The target is an HTH cro/C1-type domain-containing protein from Adhaeribacter, or possibly one domain of it.

Target sequence: MNKDFDRTQLLKTALNHSSITIDELANRLGLTPILLYHNLESEEEGDQTVKAVATGLGIPTSYFEGKYYYNERGQLVPSAPK

Starting antibody Fv, numbered sequentially along each chain: VH: QVQLQESGPGLVKPSETLSLTCTVSGGSIIKLFVFWGWIRQPPGKGLEWIGSINFVDITNYNPSLKSRVTISVDTSKNQFSLKMNSMTAADTAVYYCARAVMQFEDDDDNTLHRYFDYWGQGTLVTVSS VL: QSALTQPPSVSGAPGQRVAISCTGSSANTGGLGGFHWYQQLPRTAPKLLIYGNDQRASGVPDRFSGSQSGTSASLVITGLQPEDEADYFCQSYYFPISVVVFGTGTKVTVL

In silico complex, binder last:
Amino acid sequence: MNKDFDRTQLLKTALNHSSITIDELANRLGLTPILLYHNLESEEEGDQTVKAVATGLGIPTSYFEGKYYYNERGQLVPSAPK
Amino acid sequence: QVQLQESGPGLVKPSETLSLTCTVSGGSIIKLFVFWGWIRQPPGKGLEWIGSINFVDITNYNPSLKSRVTISVDTSKNQFSLKMNSMTAADTAVYYCARAVMQFEDDDDNTLHRYFDYWGQGTLVTVSS
Amino acid sequence: QSALTQPPSVSGAPGQRVAISCTGSSANTGGLGGFHWYQQLPRTAPKLLIYGNDQRASGVPDRFSGSQSGTSASLVITGLQPEDEADYFCQSYYFPISVVVFGTGTKVTVL
């Protein structure tokens, strides 16, 4: 399990760079905000929830693996090699 | 296998409210990324989506019908329901309940699908004075 | 509301190829979704035929195929058979306001 990447924090960061609220995103995905955050950290539902959230935000699924970050201009760019 | 069955009156008087129930069997109505929908088809005509609901009461309605439609879910009975107010002759149709899947592709285009994989047999509702 | 445009009817002899178009606009196909297809045999409920533009539902013969280009989609039936005589509907999903849109429907006649 990759412990360096907090899915909930990554989602909050992505929402801060988007025009959509957590309520709007969750609703469009058929979730409540509470259920979305819960499922994001779930072993059973986490991977599907990441796909759903990435799709709803229009960002790569691998963002939730730390493969991207937001630069000073608010653009999503690939992360440097570890 | 999931099965859906519509039930309710086949005859409704003008201006009255249509009330239909869909019973889900062979699977639980409590399911992530699934929506339970109502679709109607006037005789000899095409399909019109009315709306949908999921197990946490998130509803979506056809904007052209929204003002007179209410969809509800009863998870303890494994059922969902349609109410449509102010019925007119134009509302005469076969009413179907159906299960929709919301599918997310793992691709760069962020592809999202919502499609109906199981349908009830339909029930004819006639609006007649 | 808006619908996806399909030809009212197409026909072909047994063994022939027929194609059904489904034409949308950016207003009713909204950038995230694909096209899905349903077969409706006479006096029966619709049945899922193709989902995600080109994926066949379980039990659907491979003579049925789908494709998508921009805001349009196509269903192709090769080796047309008498049992393929039915109505066919396309459907899309407009994610921003969570609206399902069906096509106007196409009657396939086998000559």

Every structure and binding effect described here is computed rather than measured.

The first step combines heavy Asn54Glu with light Tyr93Met, and the binder is predicted to hold the target far less firmly. In the parent sequence, heavy Asn54 in CDR-H2 hydrogen-bonds to the backbone of target Gly30, a loop residue, while light Tyr93 in CDR-L3 makes no steady contact. The variant has no reliable pose. Glutamate is longer, charged and unable to donate a hydrogen bond, which makes it the likelier culprit, though the pairing leaves that open.

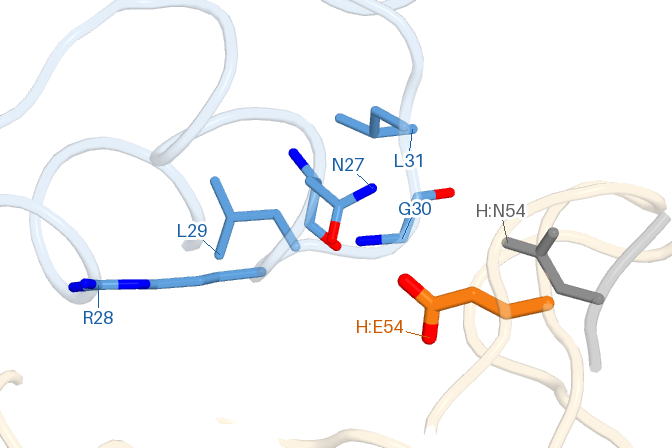
Heavy Asn54Glu is laid onto the parent's pose near target Leu29, Gly30 and Leu31, with the old side chain gray, the new one orange and target residues blue. Only one of the repeated predictions is pictured each time, with dashes for its possible hydrogen bonds; the text goes by what most predictions agree on, which may be fewer bonds.

Next come heavy Leu32Ile and heavy Phe104Tyr, and predicted affinity worsens. Heavy position 32, in CDR-H1, keeps target Glu45 and adds target Leu31 and Asn39. In CDR-H3, the tyrosine lies against target Leu29, Lys51, Ala52 and Thr55, as the phenylalanine did. Other packing appears nearby, but heavy Met102 and light Phe95 lose target Leu29, and heavy Asn110 loses its hydrogen bond to the backbone of target Ile59. The new contacts apparently do not repay these losses, for which either mutation could be responsible.

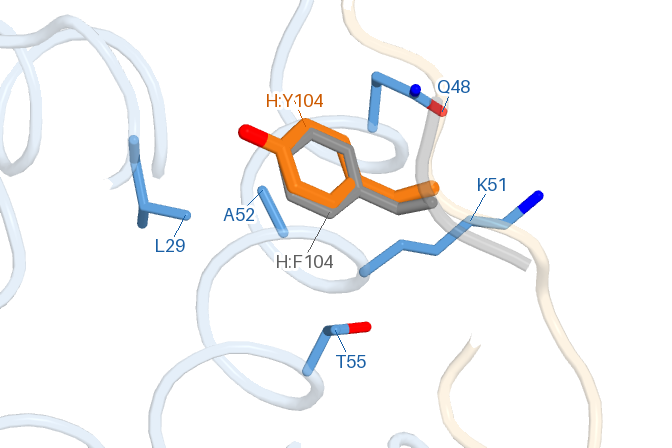
Heavy Phe104Tyr is shown with target Leu29, Lys51, Ala52 and Thr55.

For heavy Phe33Leu, the computed outcome is a large loss of engagement. The parent's ring, in CDR-H1, rests against target Leu31, Gln48 and Ala52, linking a loop to a helix. With leucine, the binder finds no dependable placement. Leucine is also hydrophobic, so the ring's breadth and flat shape probably matter here.

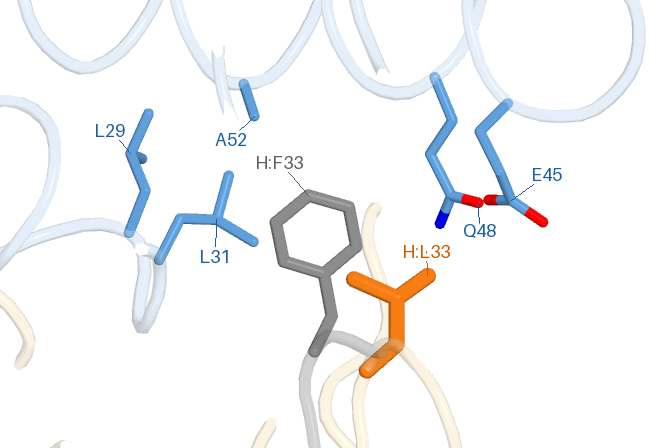
Heavy Phe33Leu is shown with target Leu31, Gln48 and Ala52.

With heavy Asp106Leu, the modelled binder holds the target less firmly. This CDR-H3 position touches target Lys51 both before and after. Leucine can lie along the lysine's carbon chain but offers nothing to its positive charge, so lost electrostatic attraction is a reasonable explanation.

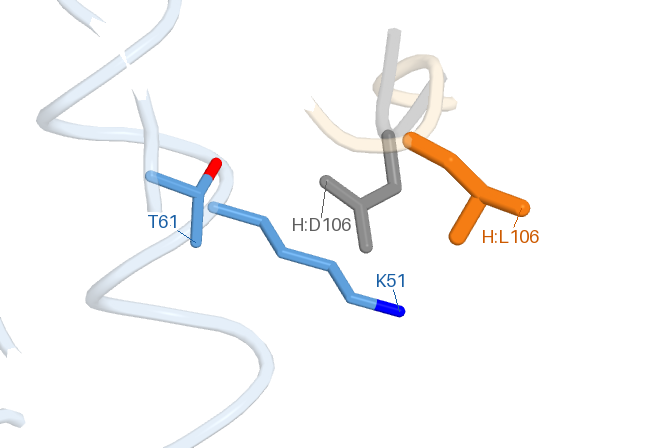
Heavy Asp106Leu is shown with target Lys51 and Thr61.

The next step is heavy Asn54Leu, and predicted affinity falls sharply. No credible pose remains. Leucine is close to asparagine in size but cannot hydrogen-bond to the backbone of target Gly30. Because this mutation stands alone, it is good evidence that the polar amide matters.

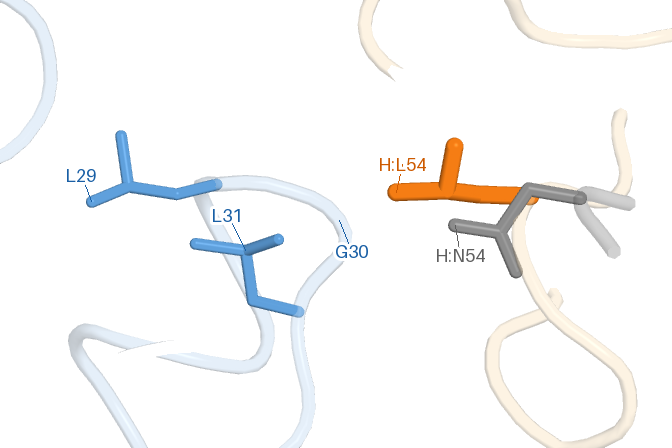
Heavy Asn54Leu is laid onto the parent's pose beside target Leu29, Gly30 and Leu31.

The outcome of heavy Phe104Leu with heavy Asp106Glu is a large predicted loss. The variant cannot be placed with confidence. One mutation removes the ring that covers target Leu29, Lys51, Ala52 and Thr55, while the other keeps the negative charge by target Lys51 on a longer side chain. Losing the ring seems the more drastic change, but this step cannot separate them.

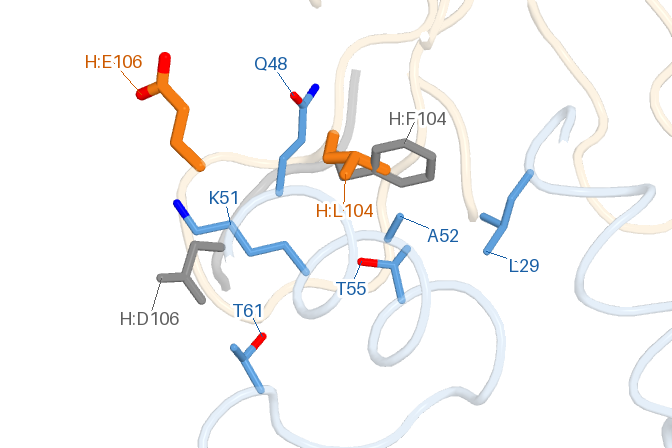
Heavy Phe104Leu and Asp106Glu are shown with target Leu29, Lys51, Ala52, Thr55 and Thr61.

With heavy Leu32Ile and heavy Asn54His, the binder is expected to grip less firmly. The isoleucine adds target Leu31, Leu35 and Asn39 to its contact with Glu45. The histidine leans on target Leu31 and gives up the hydrogen bond to Gly30. Heavy Phe33 gains target Thr49, but heavy Val56 loses target Thr32, and heavy Met102 and light Phe95 again lose target Leu29. Both variants carrying heavy Leu32Ile share that retreat from target Leu29, hinting that it shifts the binder, although it is never tested alone.

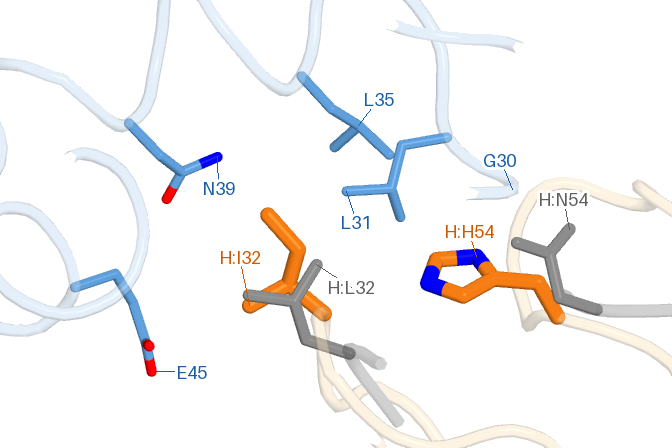
Heavy Leu32Ile and Asn54His are shown with target Gly30, Leu31, Leu35, Asn39 and Glu45.

Heavy Asn54Tyr and heavy Asn110Thr follow together, and computed affinity is far worse. In the parent, heavy Asn110 in CDR-H3 sits against target Thr55 and Gly58 and hydrogen-bonds to the backbone of target Ile59. The variant has no trustworthy pose. Tyrosine is much bulkier than asparagine and threonine is shorter, so both backbone hydrogen bonds are at risk. Since heavy position 54 is already sensitive, this says little about threonine itself.

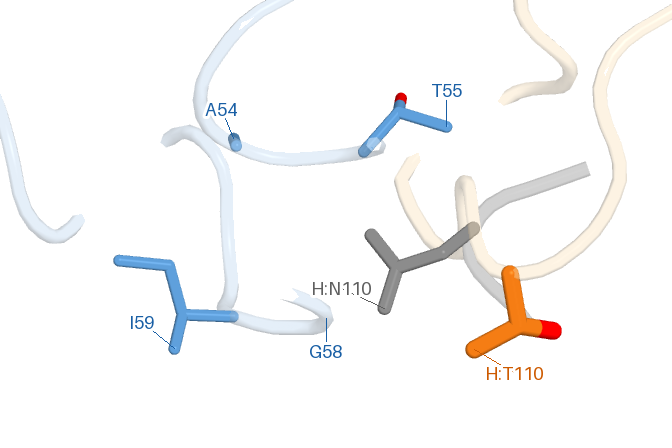
Heavy Asn110Thr is laid onto the parent's pose near target Thr55, Gly58 and Ile59.

For heavy Phe104Trp, the predicted result is a loss of engagement. The larger ring keeps target Lys51, Ala52 and Thr55 but trades Leu29 for Gln48, and heavy Asn110 no longer hydrogen-bonds to target Ile59. Tryptophan seems to fit only by sitting differently and disturbing the rest of CDR-H3.

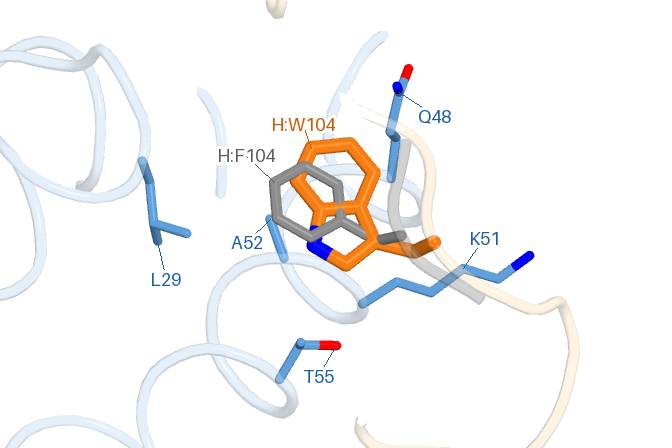
Heavy Phe104Trp is shown with target Leu29, Gln48, Lys51, Ala52 and Thr55.

With heavy Phe33Ala, the binder is predicted to hold the target much more weakly. No convincing pose is found. A methyl group can hardly span target Leu31, Gln48 and Ala52, and this result agrees with the leucine in suggesting a need for the full ring.

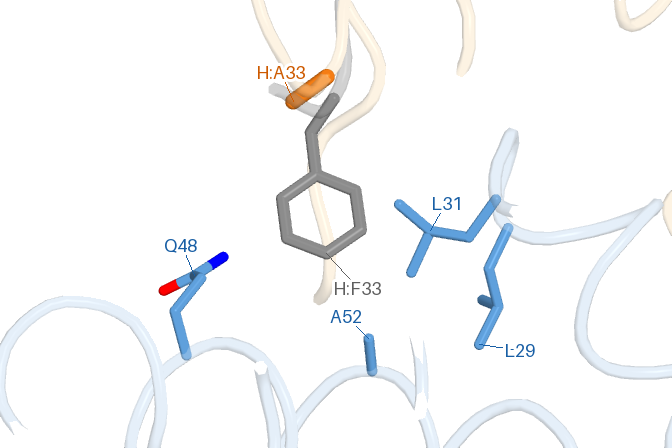
Heavy Phe33Ala is shown with target Leu31, Gln48 and Ala52.

The next step pairs heavy Phe35Trp with heavy Thr111Ile, and modelled affinity is roughly maintained. Either ring at heavy position 35, in CDR-H1, rests on target Gly30. In CDR-H3, heavy position 111 loses its faint touch on target Thr55, while neighboring heavy Leu112 settles against that residue. The larger ring appears tolerated but reaches nothing new, and the parent sequence is kept.

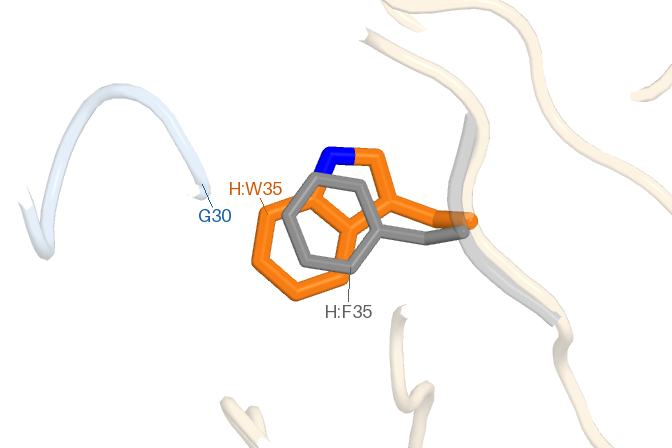
Heavy Phe35Trp is shown with target Gly30.

The computed outcome of heavy Glu105Asp is essentially no change. Neither side chain at this CDR-H3 position makes steady contact with the target, and the charge is conserved. Heavy Leu112 again moves against target Thr55 without evident benefit, and the mutation is not carried forward.

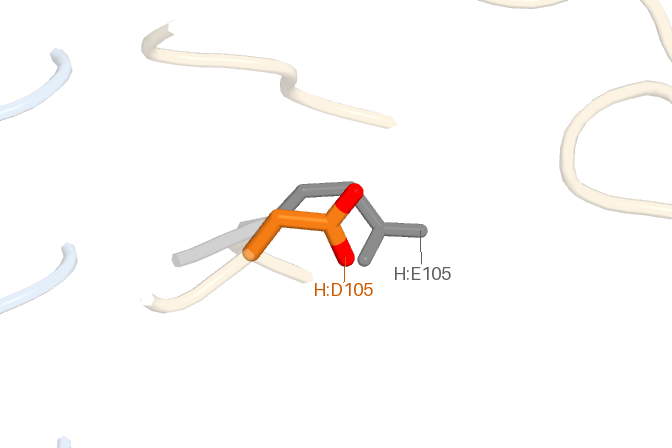
Heavy Glu105Asp is shown with no target residue close enough to draw.

With heavy Ile58Ser, the modelled hold on the target is far weaker. The parent's isoleucine, in CDR-H2, covers target Asn27, Gly30 and Leu31, where a helix gives way to a loop. The variant has no reliable pose, probably because small, polar serine cannot supply that nonpolar surface.

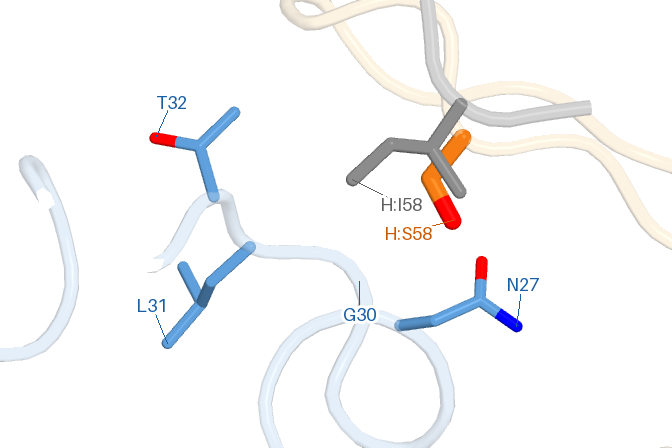
Heavy Ile58Ser is shown with target Asn27, Gly30 and Leu31.

Then come heavy Phe104Asn and light Pro96Trp, and predicted affinity drops steeply. Again the binder cannot be placed dependably. Asparagine puts a small polar group where a ring met target Leu29 and Ala52, and tryptophan adds bulk in CDR-L3, where proline only grazed target Arg28. The lost ring could suffice to explain this, but the tryptophan may contribute.

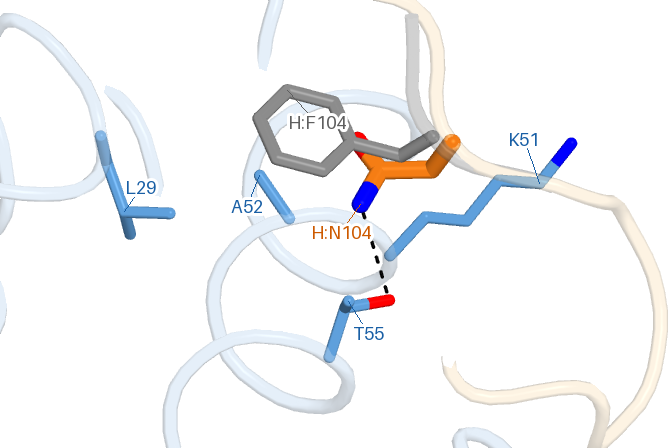
Heavy Phe104Asn is shown with target Leu29, Lys51, Ala52 and Thr55.

For heavy Ile58Trp, the predicted outcome is a large loss of engagement. No credible pose emerges against target Asn27, Gly30 and Leu31. Tryptophan is amply hydrophobic but probably too bulky. Taken with the serine, it suggests that this spot needs a nonpolar side chain of moderate size.

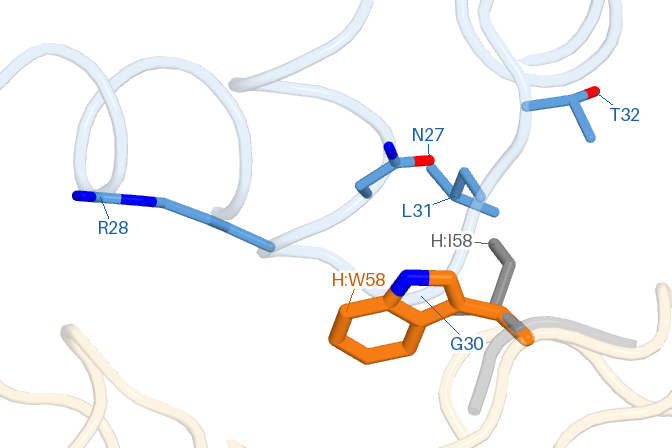
Heavy Ile58Trp is shown with target Asn27, Gly30 and Leu31.

With heavy Leu112Ala, the binder is predicted to hold the target more firmly. Both side chains merely brush target Thr55, and the new contacts lie elsewhere: heavy Leu32 reaches target Leu35, and light Phe95 reaches target Thr55. Trimming this CDR-H3 residue may let the surrounding loops settle closer. The variant becomes the parent sequence.

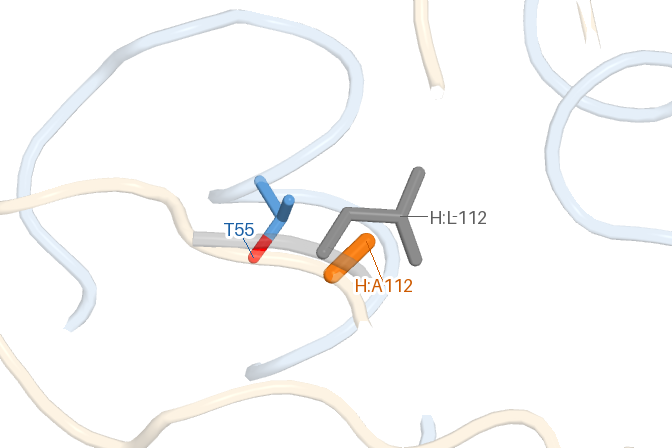
Heavy Leu112Ala is shown with target Thr55.

The next step adds heavy Arg114Phe and light Pro96Ile, and computed affinity improves. The isoleucine packs against target Arg28, which proline hardly reached, plausibly using the nonpolar part of the arginine side chain. Heavy position 114, in CDR-H3, has no steady target contact before or after, and light Phe95 gives up target Thr55. The new packing is the visible explanation, but an indirect effect of the phenylalanine cannot be excluded. Both mutations join the parent sequence.

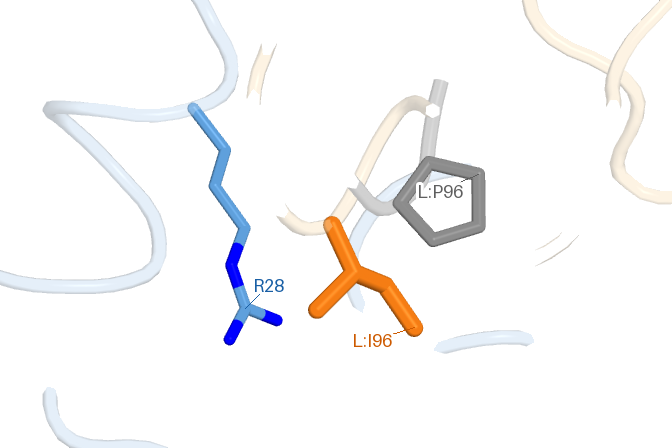
Light Pro96Ile is shown with target Arg28.

The outcome of heavy Phe104Leu, made alone on this parent, is a large predicted loss. Leucine keeps target Ala52 and Thr55 but no longer reaches Leu29 or Lys51. Heavy Phe33 also loses target Leu31, and heavy Asn110 loses its hydrogen bond to target Ile59. The ring therefore seems both to fill its own site and to steady other contacts, so phenylalanine stays.

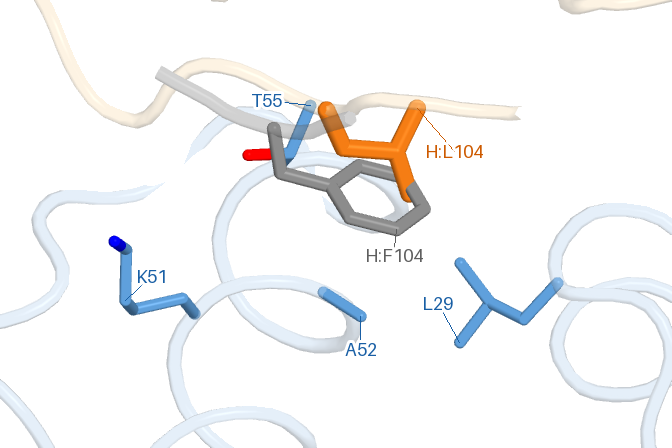
Heavy Phe104Leu is shown with target Leu29, Lys51, Ala52 and Thr55.

The best design carries heavy Leu112Ala, heavy Arg114Phe and light Pro96Ile. It is predicted to bind far better than the starting design, with an interface modelled at moderate confidence.

Final sequence: VH: QVQLQESGPGLVKPSETLSLTCTVSGGSIIKLFVFWGWIRQPPGKGLEWIGSINFVDITNYNPSLKSRVTISVDTSKNQFSLKMNSMTAADTAVYYCARAVMQFEDDDDNTAHFYFDYWGQGTLVTVSS VL: QSALTQPPSVSGAPGQRVAISCTGSSANTGGLGGFHWYQQLPRTAPKLLIYGNDQRASGVPDRFSGSQSGTSASLVITGLQPEDEADYFCQSYYFIISVVVFGTGTKVTVL

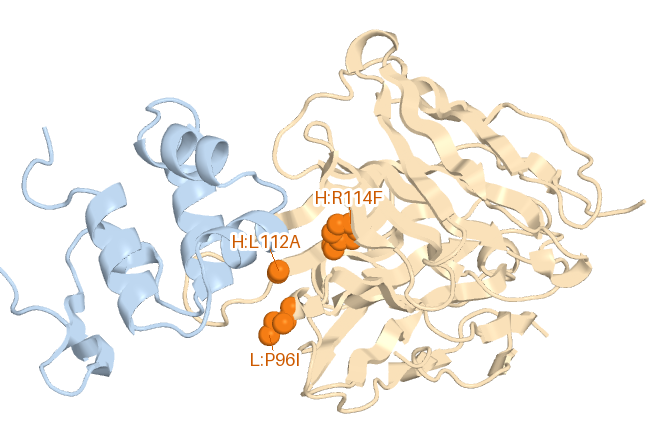
The final complex is shown with the target pale blue, the binder pale orange and the side chains that differ from the start as orange spheres.

Against this target, the predictions favor phenylalanine at heavy positions 33 and 104, covering the largely nonpolar surface around target Leu29, Leu31, Ala52 and Thr55. They favor a medium-sized hydrophobic residue at heavy 58 and asparagine at heavy 54, both facing target Gly30. Aspartate suits heavy 106, beside target Lys51, and in the final model it also hydrogen-bonds to target Thr61. Heavy Asn110's bond to the backbone of target Ile59 and the packing of heavy Met102 and light Phe95 on target Leu29 look worth preserving, since several weaker variants lose them.

The predicted gains come at the margins, from a small residue at heavy 112 and from isoleucine at light 96, against target Arg28, together with phenylalanine at heavy 114. The predictions argue against shrinking either central ring, enlarging the one at heavy 104, putting a small polar or very bulky residue at heavy 58, replacing heavy Asn54, or accepting extra peripheral contacts at the expense of target Leu29 and the backbone hydrogen bonds.